Nanobody design against a Hyphomonadaceae helix-turn-helix regulator

The target is a helix-turn-helix transcriptional regulator from Hyphomonadaceae, possibly one domain of the full protein. Its site spans helical residues, including E23, A24, Q33, A34, F58, E62, A63, E69 and W70, and loops at S25–M26 and G65–N67.

Target sequence: MTRKPDPSVDYQIGQRIRSARIEASMTQSDLGQALGCSSQQIHKYERGSNRVSAGTLFIIAEALGQNLEWFFLDAKKPDAVQFSGSYQIH

Starting nanobody: QVQLVETGGGLVQAGGSLRLSCAASGNIARLSRMGWYRQAPGKQRELVAAITRIGMEIYADSVQGRFTISRDNAKNAVYLQMNSLTPEDTAVYFCNALVRGPDGTGPAERYWGQGTQVTVSS

Structure prediction before any mutation:
């Protein structure tokens, strides 16, 4: 079953992959070697149009020398987290 | 801070071999990926090879099959065996190290050696 990318979370992960890859002076082909995939697949991850599995992201983090957590920590939760102070919790 | 010390550059004839070494010291507790980049005059710095703490190796297409990277985690050192050298491999080679942020919120810090010249004559 294929799920659509989550625009807010998947875009952030993709943007961070791209930023870290460029900082490392790596091509999309270089990163694709580490994952065993094509540069086109890397492009889709970076755009957020393909969801990155946890296992794939672990390999990406290793190849780029980044903490795995860094790809997630600024990701926004659904609006419920931001509205917790606006609702009565019973 | 992290210090990187490269050795092993020099002049070699085409078809020859060289071995580069780089050792990291200083604040290395979160040392992650290490590797080698090169820069020829008038060109951008490019990845040559990298190796992670768990031994994942990454190579540029132009060096695949000719160069081998290895790492000694106990010594925090990385080595590049360069075989079948051609004049196109002539460049300054820079050791690179990435150090993960302590709390995971910032990007990894990048450190560079001073570079070592590799010259391959025809």
């Amino acid at each position: 079953m294929t799920r659509k990318p989550d625009p807010s979370v998947d875009y952030q992960i993709g943007q961070r992959i791209r930023s870290a890859r460029i900082e490392a002076s790596m091509t999309q082909s270089d990163l694709g070697q580490a994952l065993g995939c094509s540069s086109q697949q890397i492009h889709k991850y970076e755009r957020g149009s393909n969801r990155v599995s946890a296992g794939t992201l672990f390999i990406i983090a290793e190849a780029l020398g980044q903490n795995l957590e860094w790809f997630f920590l600024d990701a926004k939760k659904p609006d419920a987290v931001q509205f917790s102070g606006s609702y009565q919790i019973h | 801070q992290v210090q990187l010390v490269e050795t092993g550059g020099g002049l070699v004839q085409a078809g020859g071999s060289l071995r580069l070494s780089c050792a990291a010291s200083g604040n290395i507790a979160r040392l992650s990926r290490m590797g080698w980049y090169r820069q020829a005059p008038g060109k951008q710095r490019e990845l040559v090879a990298a190796i992670t703490r768990i031994g994942m190796e990454i190579y540029a297409d132009s060096v695949q099959g000719r160069f081998t990277i290895s790492r000694d985690n106990a010594k925090n050192a990385v080595y590049l065996q360069m075989n079948s050298l051609t004049p196109e491999d002539t460049a300054v080679y820079f050791c690179n190290a990435l150090v993960r942020g302590p709390d995971g919120t910032g990007p990894a810090e990048r450190y560079w050696g001073q570079g070592t010249q590799v010259t391959v004559s025809s």

Nothing here was measured: structures and binding effects alike are computed. Numbering is sequential along each chain and follows no antibody scheme. Each step makes replacements in the nanobody and is compared with the incumbent, the best design so far. Residues are the nanobody's unless identified as the target's.

Step 1. R33F, in CDR1, is predicted to weaken binding. Arginine hydrogen-bonds to the backbone of target A63, whereas phenylalanine can only rest against target A63 and G65. R110 also loses its bond to target E23, though D61 gains one to target S29. The exposed backbone probably suits a polar partner better.

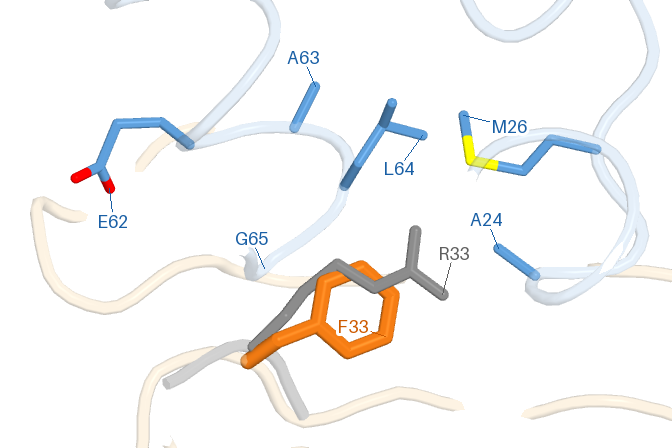
R33F near target A63 and G65, with the old side chain gray, the new one orange and target residues blue, as in all close-ups. The close-ups each come from a single predicted structure, whose polar contacts are dashed; the text follows the consensus of the predictions, so the two can differ.

Step 2. I58W/G104N is strongly disfavored by the calculation. I58 in CDR2 covers target M26, A34 and A63, while G104 in CDR3 only skims target N67, E69, W70 and L73. The variant cannot be placed reliably on the target, so neither replacement can be singled out.

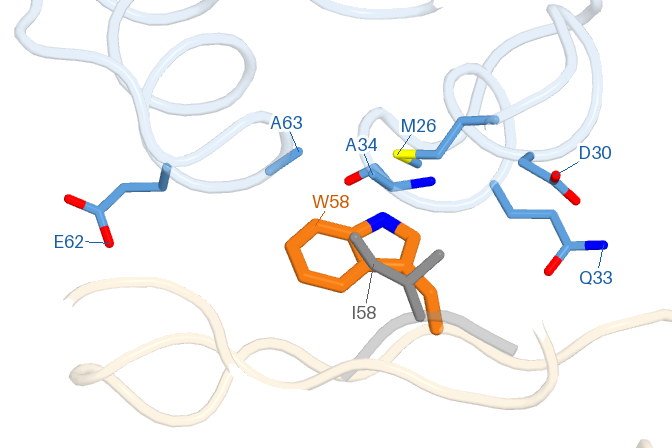
I58W beside target M26, A34 and A63.

Step 3. I58M alone leaves predicted binding about the same, and isoleucine stays. Methionine keeps target A34 and A63 but loses target M26, and L98 slips off target G65. This nonpolar patch seems to accept a flexible side chain of similar size.

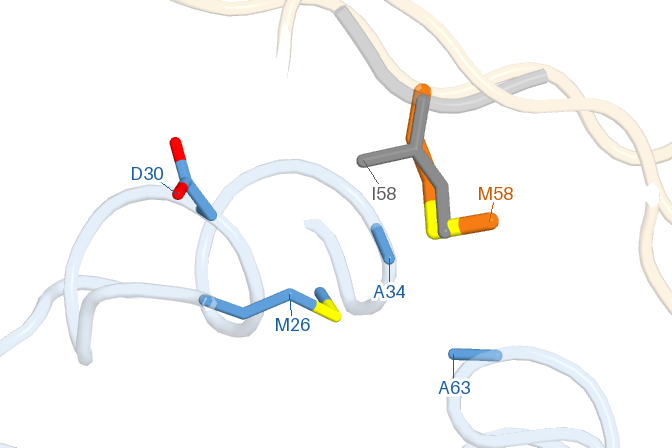
I58M with target M26, A34 and A63.

Step 4. A108S/R110H, both in CDR3, is predicted to strengthen binding and becomes the incumbent. Serine keeps alanine's main-chain bond to target Q66 and adds a hydrogen bond to the backbone of target G65. Histidine gives up arginine's bond to the backbone of target E23 but lies against both target E23 and A24. A small hydroxyl plausibly suits the loop's exposed backbone, though the replacements are not tested separately.

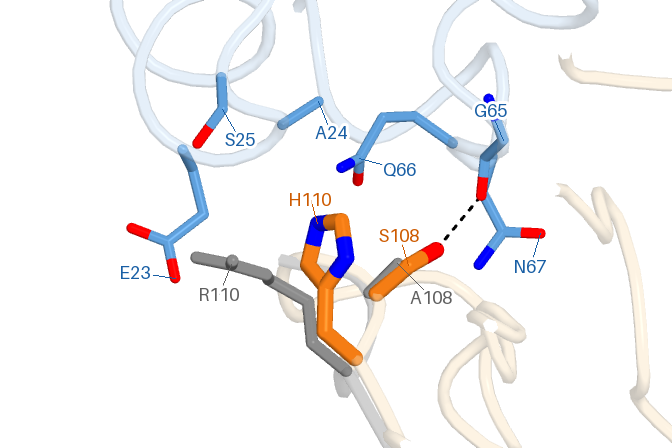
A108S/R110H near target E23, A24, G65 and Q66.

Step 5. L98I, in CDR3, is expected to give a stronger binder and is carried forward. Either side chain sits against target G65. Elsewhere, T52 gains a hydrogen bond to target E62 and I54 leaves target F58. The local contact does not explain the gain; isoleucine's branching may subtly adjust how the nanobody sits.

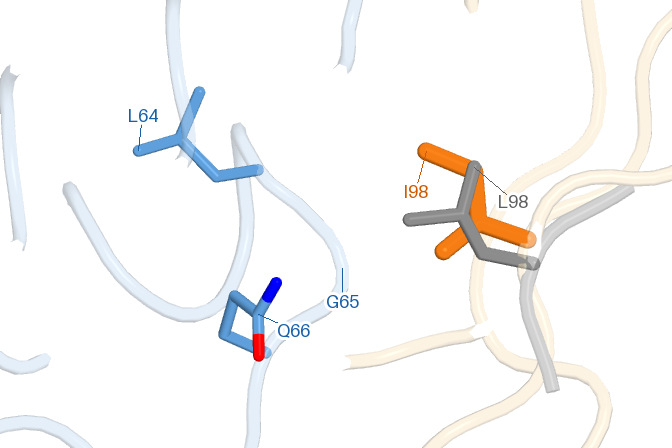
L98I beside target L64, G65 and Q66.

Step 6. For I58P/G101N, the predicted effect is negative. Proline touches target A34 but no longer target A63, and T52 loses its bond to target E62, although M56 now reaches target A34. In CDR3, asparagine preserves glycine's main-chain bond to target N67. Proline's poorer coverage of the patch is the likelier cause.

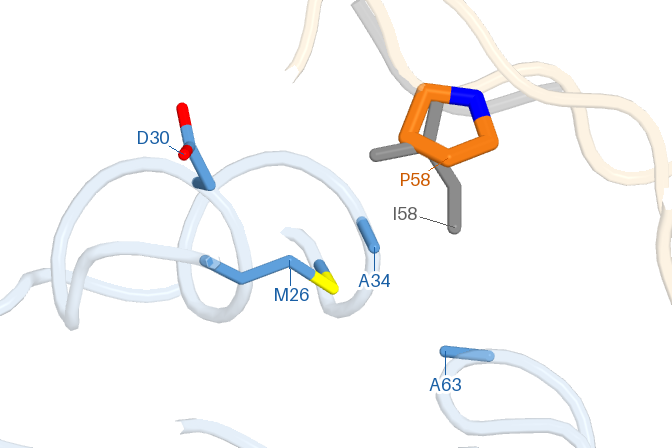
I58P with target A34 and A63.

Step 7. R100K/P107T, in CDR3, makes little predicted difference and is not kept. Arginine lies along target Q66 and N67, and lysine along target G65 and N67. Threonine replaces proline's nonpolar contact with target W70 by a hydrogen bond, while S32 loses its bond to target G65. These exchanges may roughly cancel.

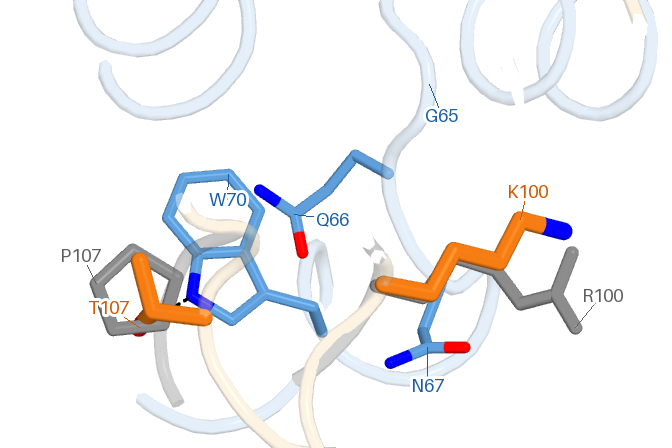
R100K/P107T near target G65, Q66, N67 and W70.

Step 8. T52H/I58V/I98L/G106K is predicted to weaken binding sharply. It removes the threonine that bonds to target E62, shortens the side chain over target A34 and A63, reverses step 5, and puts lysine where CDR3 grazes target Q66 and W70. No trustworthy binding arrangement emerges, leaving the cause unresolved.

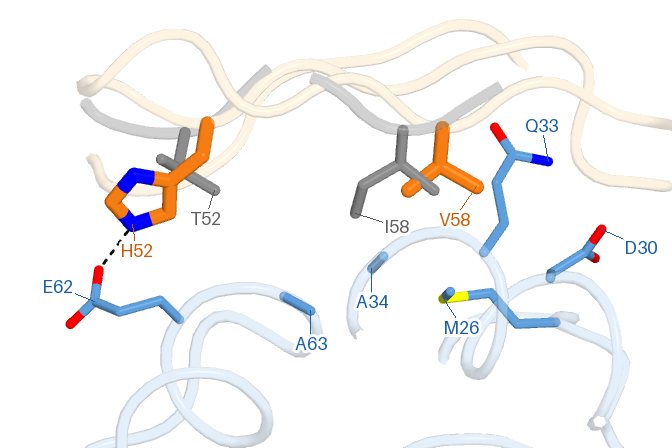
T52H and I58V near target A34, E62 and A63.

Step 9. Y59E/S108K is expected to be a much weaker binder. In CDR2, glutamate makes a main-chain bond to target Q33, which tyrosine only brushes. Lysine forms a salt bridge with target E23 and a bond to the backbone of target L64, but serine's bonds to target G65 and Q66 disappear. P107 also leaves target W70, and H110 leaves target E23. The salt bridge apparently cannot compensate for a disturbed CDR3.

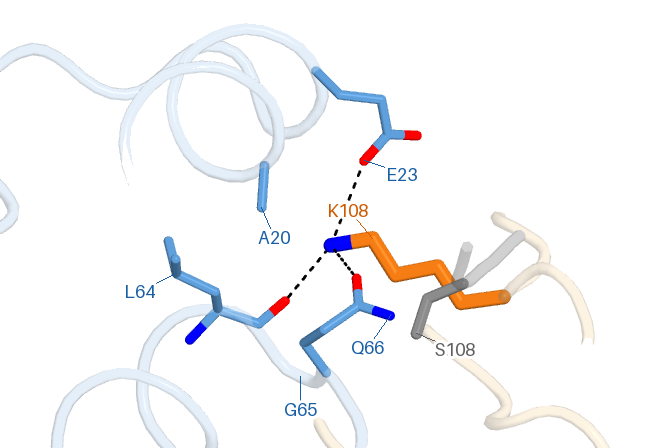
S108K among target E23, L64, G65 and Q66.

Step 10. R100K/S108I is disfavored by the calculation. Lysine keeps only target N67, and isoleucine touches target Q66 without serine's hydrogen bonds. Bonds from S32 to target G65 and from T52 to target E62 vanish, as does the contact between P107 and target W70. Since R100K is tolerated in step 7's pairing, suspicion falls on S108I.

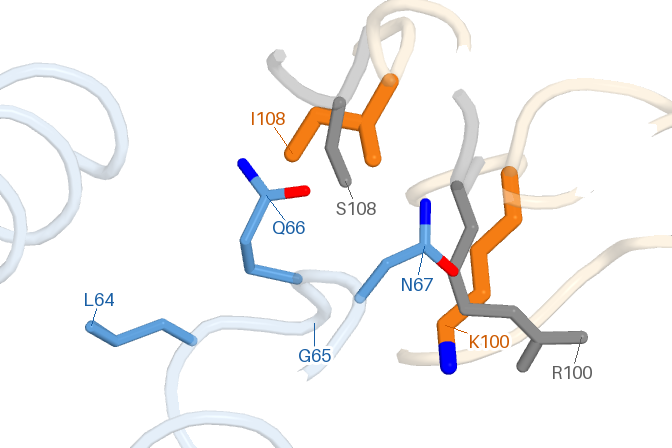
R100K/S108I beside target G65, Q66 and N67.

Step 11. Y59V/S108F has a large negative predicted effect. Valine, like tyrosine, hardly meets target Q33. Phenylalanine spreads over target A20, E23 and Q66, but serine's bonds are lost and P107 again leaves target W70. That pattern accompanies every larger residue tried at 108, suggesting a need for a small side chain, though each comes with another replacement.

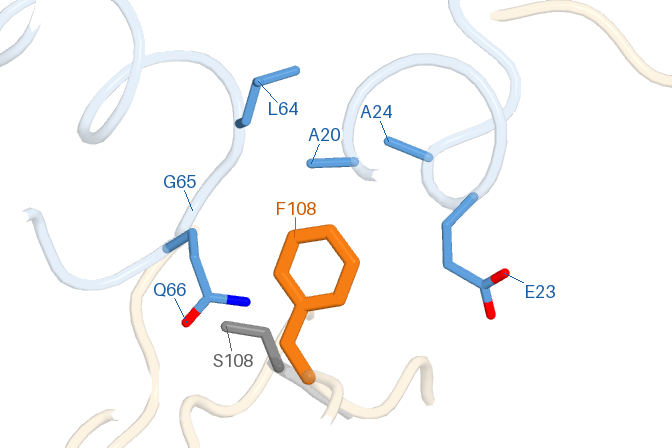
S108F with target A20, E23 and Q66.

Step 12. I98L/R100Q/T105V/P107Y, all in CDR3, is predicted to weaken binding. Leucine still meets target G65, glutamine keeps target N67 but drops target Q66, and position 105 remains peripheral. Tyrosine retains proline's contact with target W70, reaches target A20 and hydrogen-bonds to target S19. Undoing step 5 and shortening residue 100 may outweigh those additions.

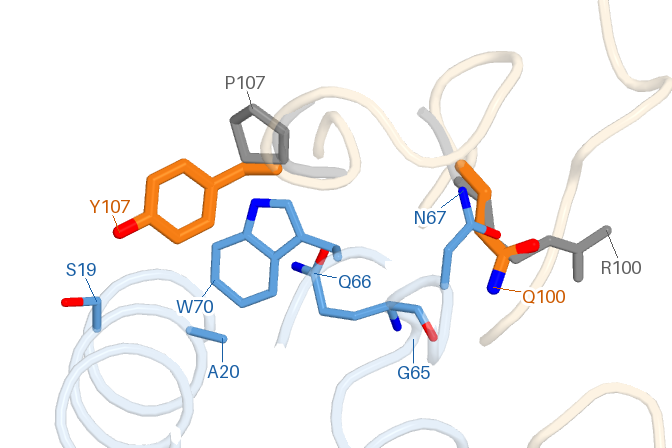
R100Q and P107Y near target S19, A20, Q66, N67 and W70.

Step 13. I58W/G104K is expected to be a weaker binder. Tryptophan adds target M26 to isoleucine's contacts with target A34 and A63, and lysine settles against target N67 and E69, which glycine only skims. However, T52 loses its bond to target E62. Both tryptophan variants fare poorly, so the large ring may shift CDR2, but neither isolates it.

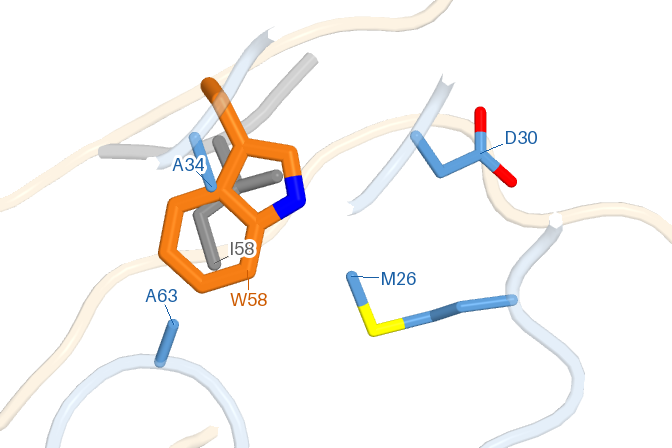
I58W against target M26, A34 and A63.

Step 14. With S32V, in CDR1, the predicted effect is negative. Serine hydrogen-bonds to the backbone of target G65, while valine merely touches that residue. Losing the hydroxyl is a plausible cause, although step 7 loses the same bond with no net cost.

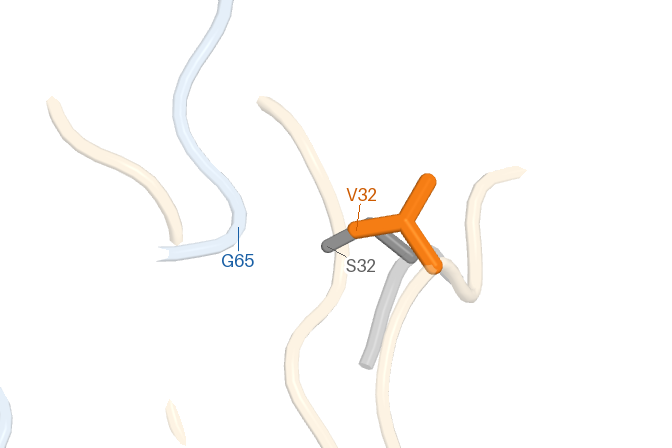
S32V beside target G65.

Step 15. M56L/I58Y/G101S/G104L is favored by the calculation and becomes the incumbent. In CDR2, L56 sits more loosely than methionine against target I59, E62 and A63. Y58 extends isoleucine's coverage to target M26 and Q33 and hydrogen-bonds to the backbone of target A63, a bond R33 gives up. S101 retains the main-chain bond to target N67. L104 lies against target N67 and E69, where glycine made little contact, and its backbone bonds to that of target W70. R100 also gains a bond to the backbone of target Q66. Tyrosine's ring and hydroxyl seem suited to a nonpolar patch edged by backbone, but no single replacement can take the credit.

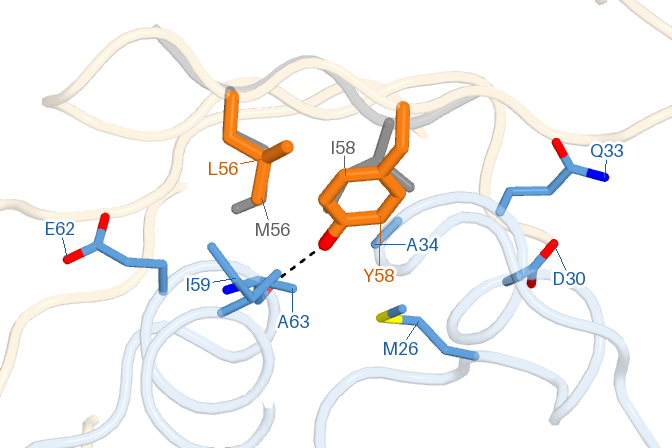
M56L and I58Y near target M26, Q33, A34, I59 and A63.

Step 16. I54S/Y59T, in CDR2, has a roughly neutral predicted effect and is set aside. Serine trades isoleucine's contacts with target F58 and E62 for a hydrogen bond to the latter, and position 59 stays marginal. L56 draws closer to target E62 and A63, while R100 loses its bond to target Q66. Position 54 appears to accept either chemistry.

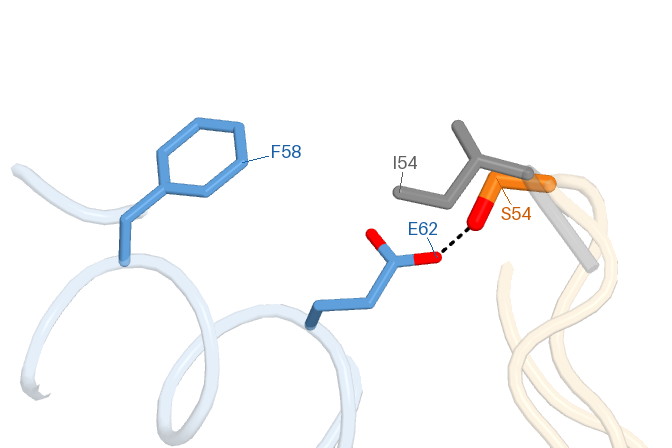
I54S with target F58 and E62.

Step 17. Y58M/I98Q/L104K/H110E is predicted to weaken binding greatly. Methionine loses tyrosine's reach to target M26 and Q33, and the bond to target A63 passes back to R33. Glutamine still touches target G65, while lysine keeps target E69 and W70 but loses target N67. Glutamate largely abandons histidine's contacts with target E23 and A24, perhaps repelled by the like charge. Several losses probably add up.

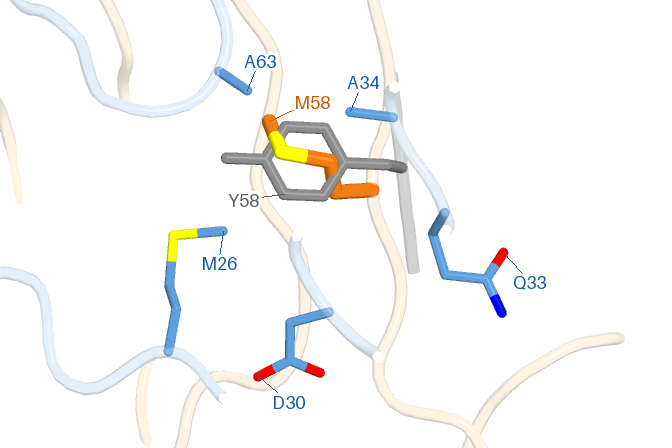
Y58M beside target M26, Q33, A34 and A63.

Step 18. L56Q leaves the predicted strength essentially unchanged, and leucine stays. Both residues only brush target I59 and E62. R53 gains a salt bridge to target E62 as R100 loses its own, along with its bond to target Q66, and I54 moves off target E62. The exchange of arginines may explain the balance.

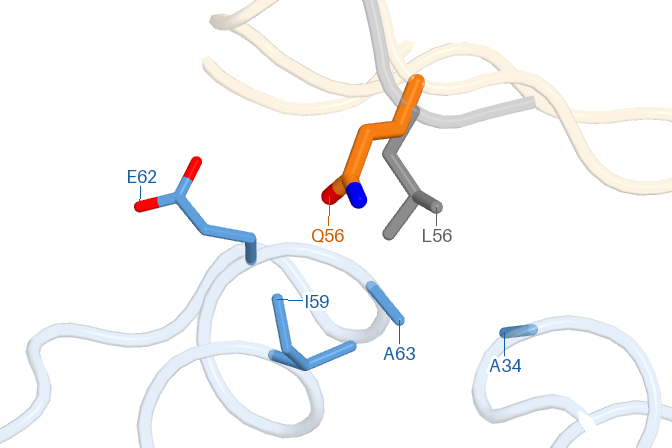
L56Q near target I59, E62 and A63.

Step 19. L104R is neither favored nor disfavored by the calculation, and the incumbent stands. Arginine keeps the backbone bond with target W70 and forms a salt bridge with target E69, but loses leucine's contact with target N67, which D103 now bonds through its main chain. An exposed salt bridge may add little because it competes with water.

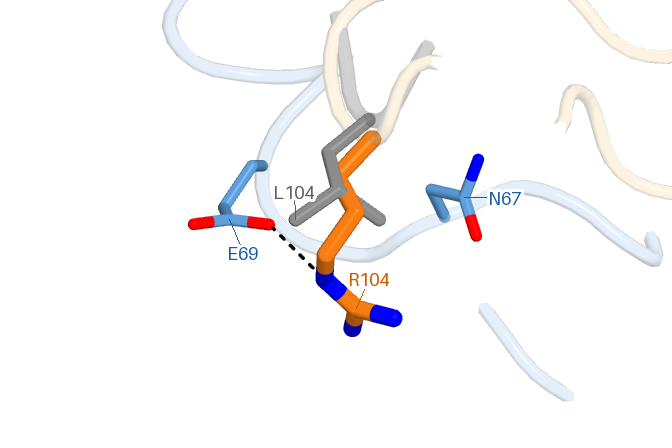
L104R beside target N67 and E69.

The best design is that of step 15, carrying M56L/I58Y/L98I/G101S/G104L/A108S/R110H. It is predicted to bind far more strongly than the start, and its interface is modelled with confidence.

Final nanobody: QVQLVETGGGLVQAGGSLRLSCAASGNIARLSRMGWYRQAPGKQRELVAAITRIGLEYYADSVQGRFTISRDNAKNAVYLQMNSLTPEDTAVYFCNAIVRSPDLTGPSEHYWGQGTQVTVSS

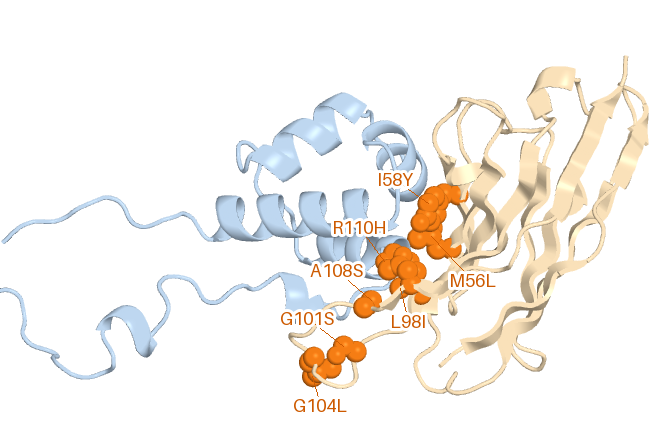
The final complex, with the target pale blue, the nanobody pale orange and side chains that differ from the start as orange spheres.

The predictions favor a binder that follows the target's G65–N67 loop closely. That means isoleucine at 98 against target G65, a small hydroxyl at 108 bonding to target G65 and Q66, a long basic residue at 100, and main-chain bonds from 101 and 104 to target N67 and W70. Leucine or arginine serves at 104. On the helical face, the favored arrangement has Y58 over target M26, A34 and A63, T52 bonding to target E62, and H110 against target E23 and A24. Framework Y37, L47 and D61, never varied, meet target A24–M26, D30 and Q33. Positions 54 and 56 appear tolerant of polar residues.

The calculations argue against nonpolar replacements for S32 or R33. With less certainty, since they come in combinations, they also disfavor bulk at 108, proline or tryptophan at 58, and an acid at 110. New salt bridges that displace existing contacts bring no predicted gain here.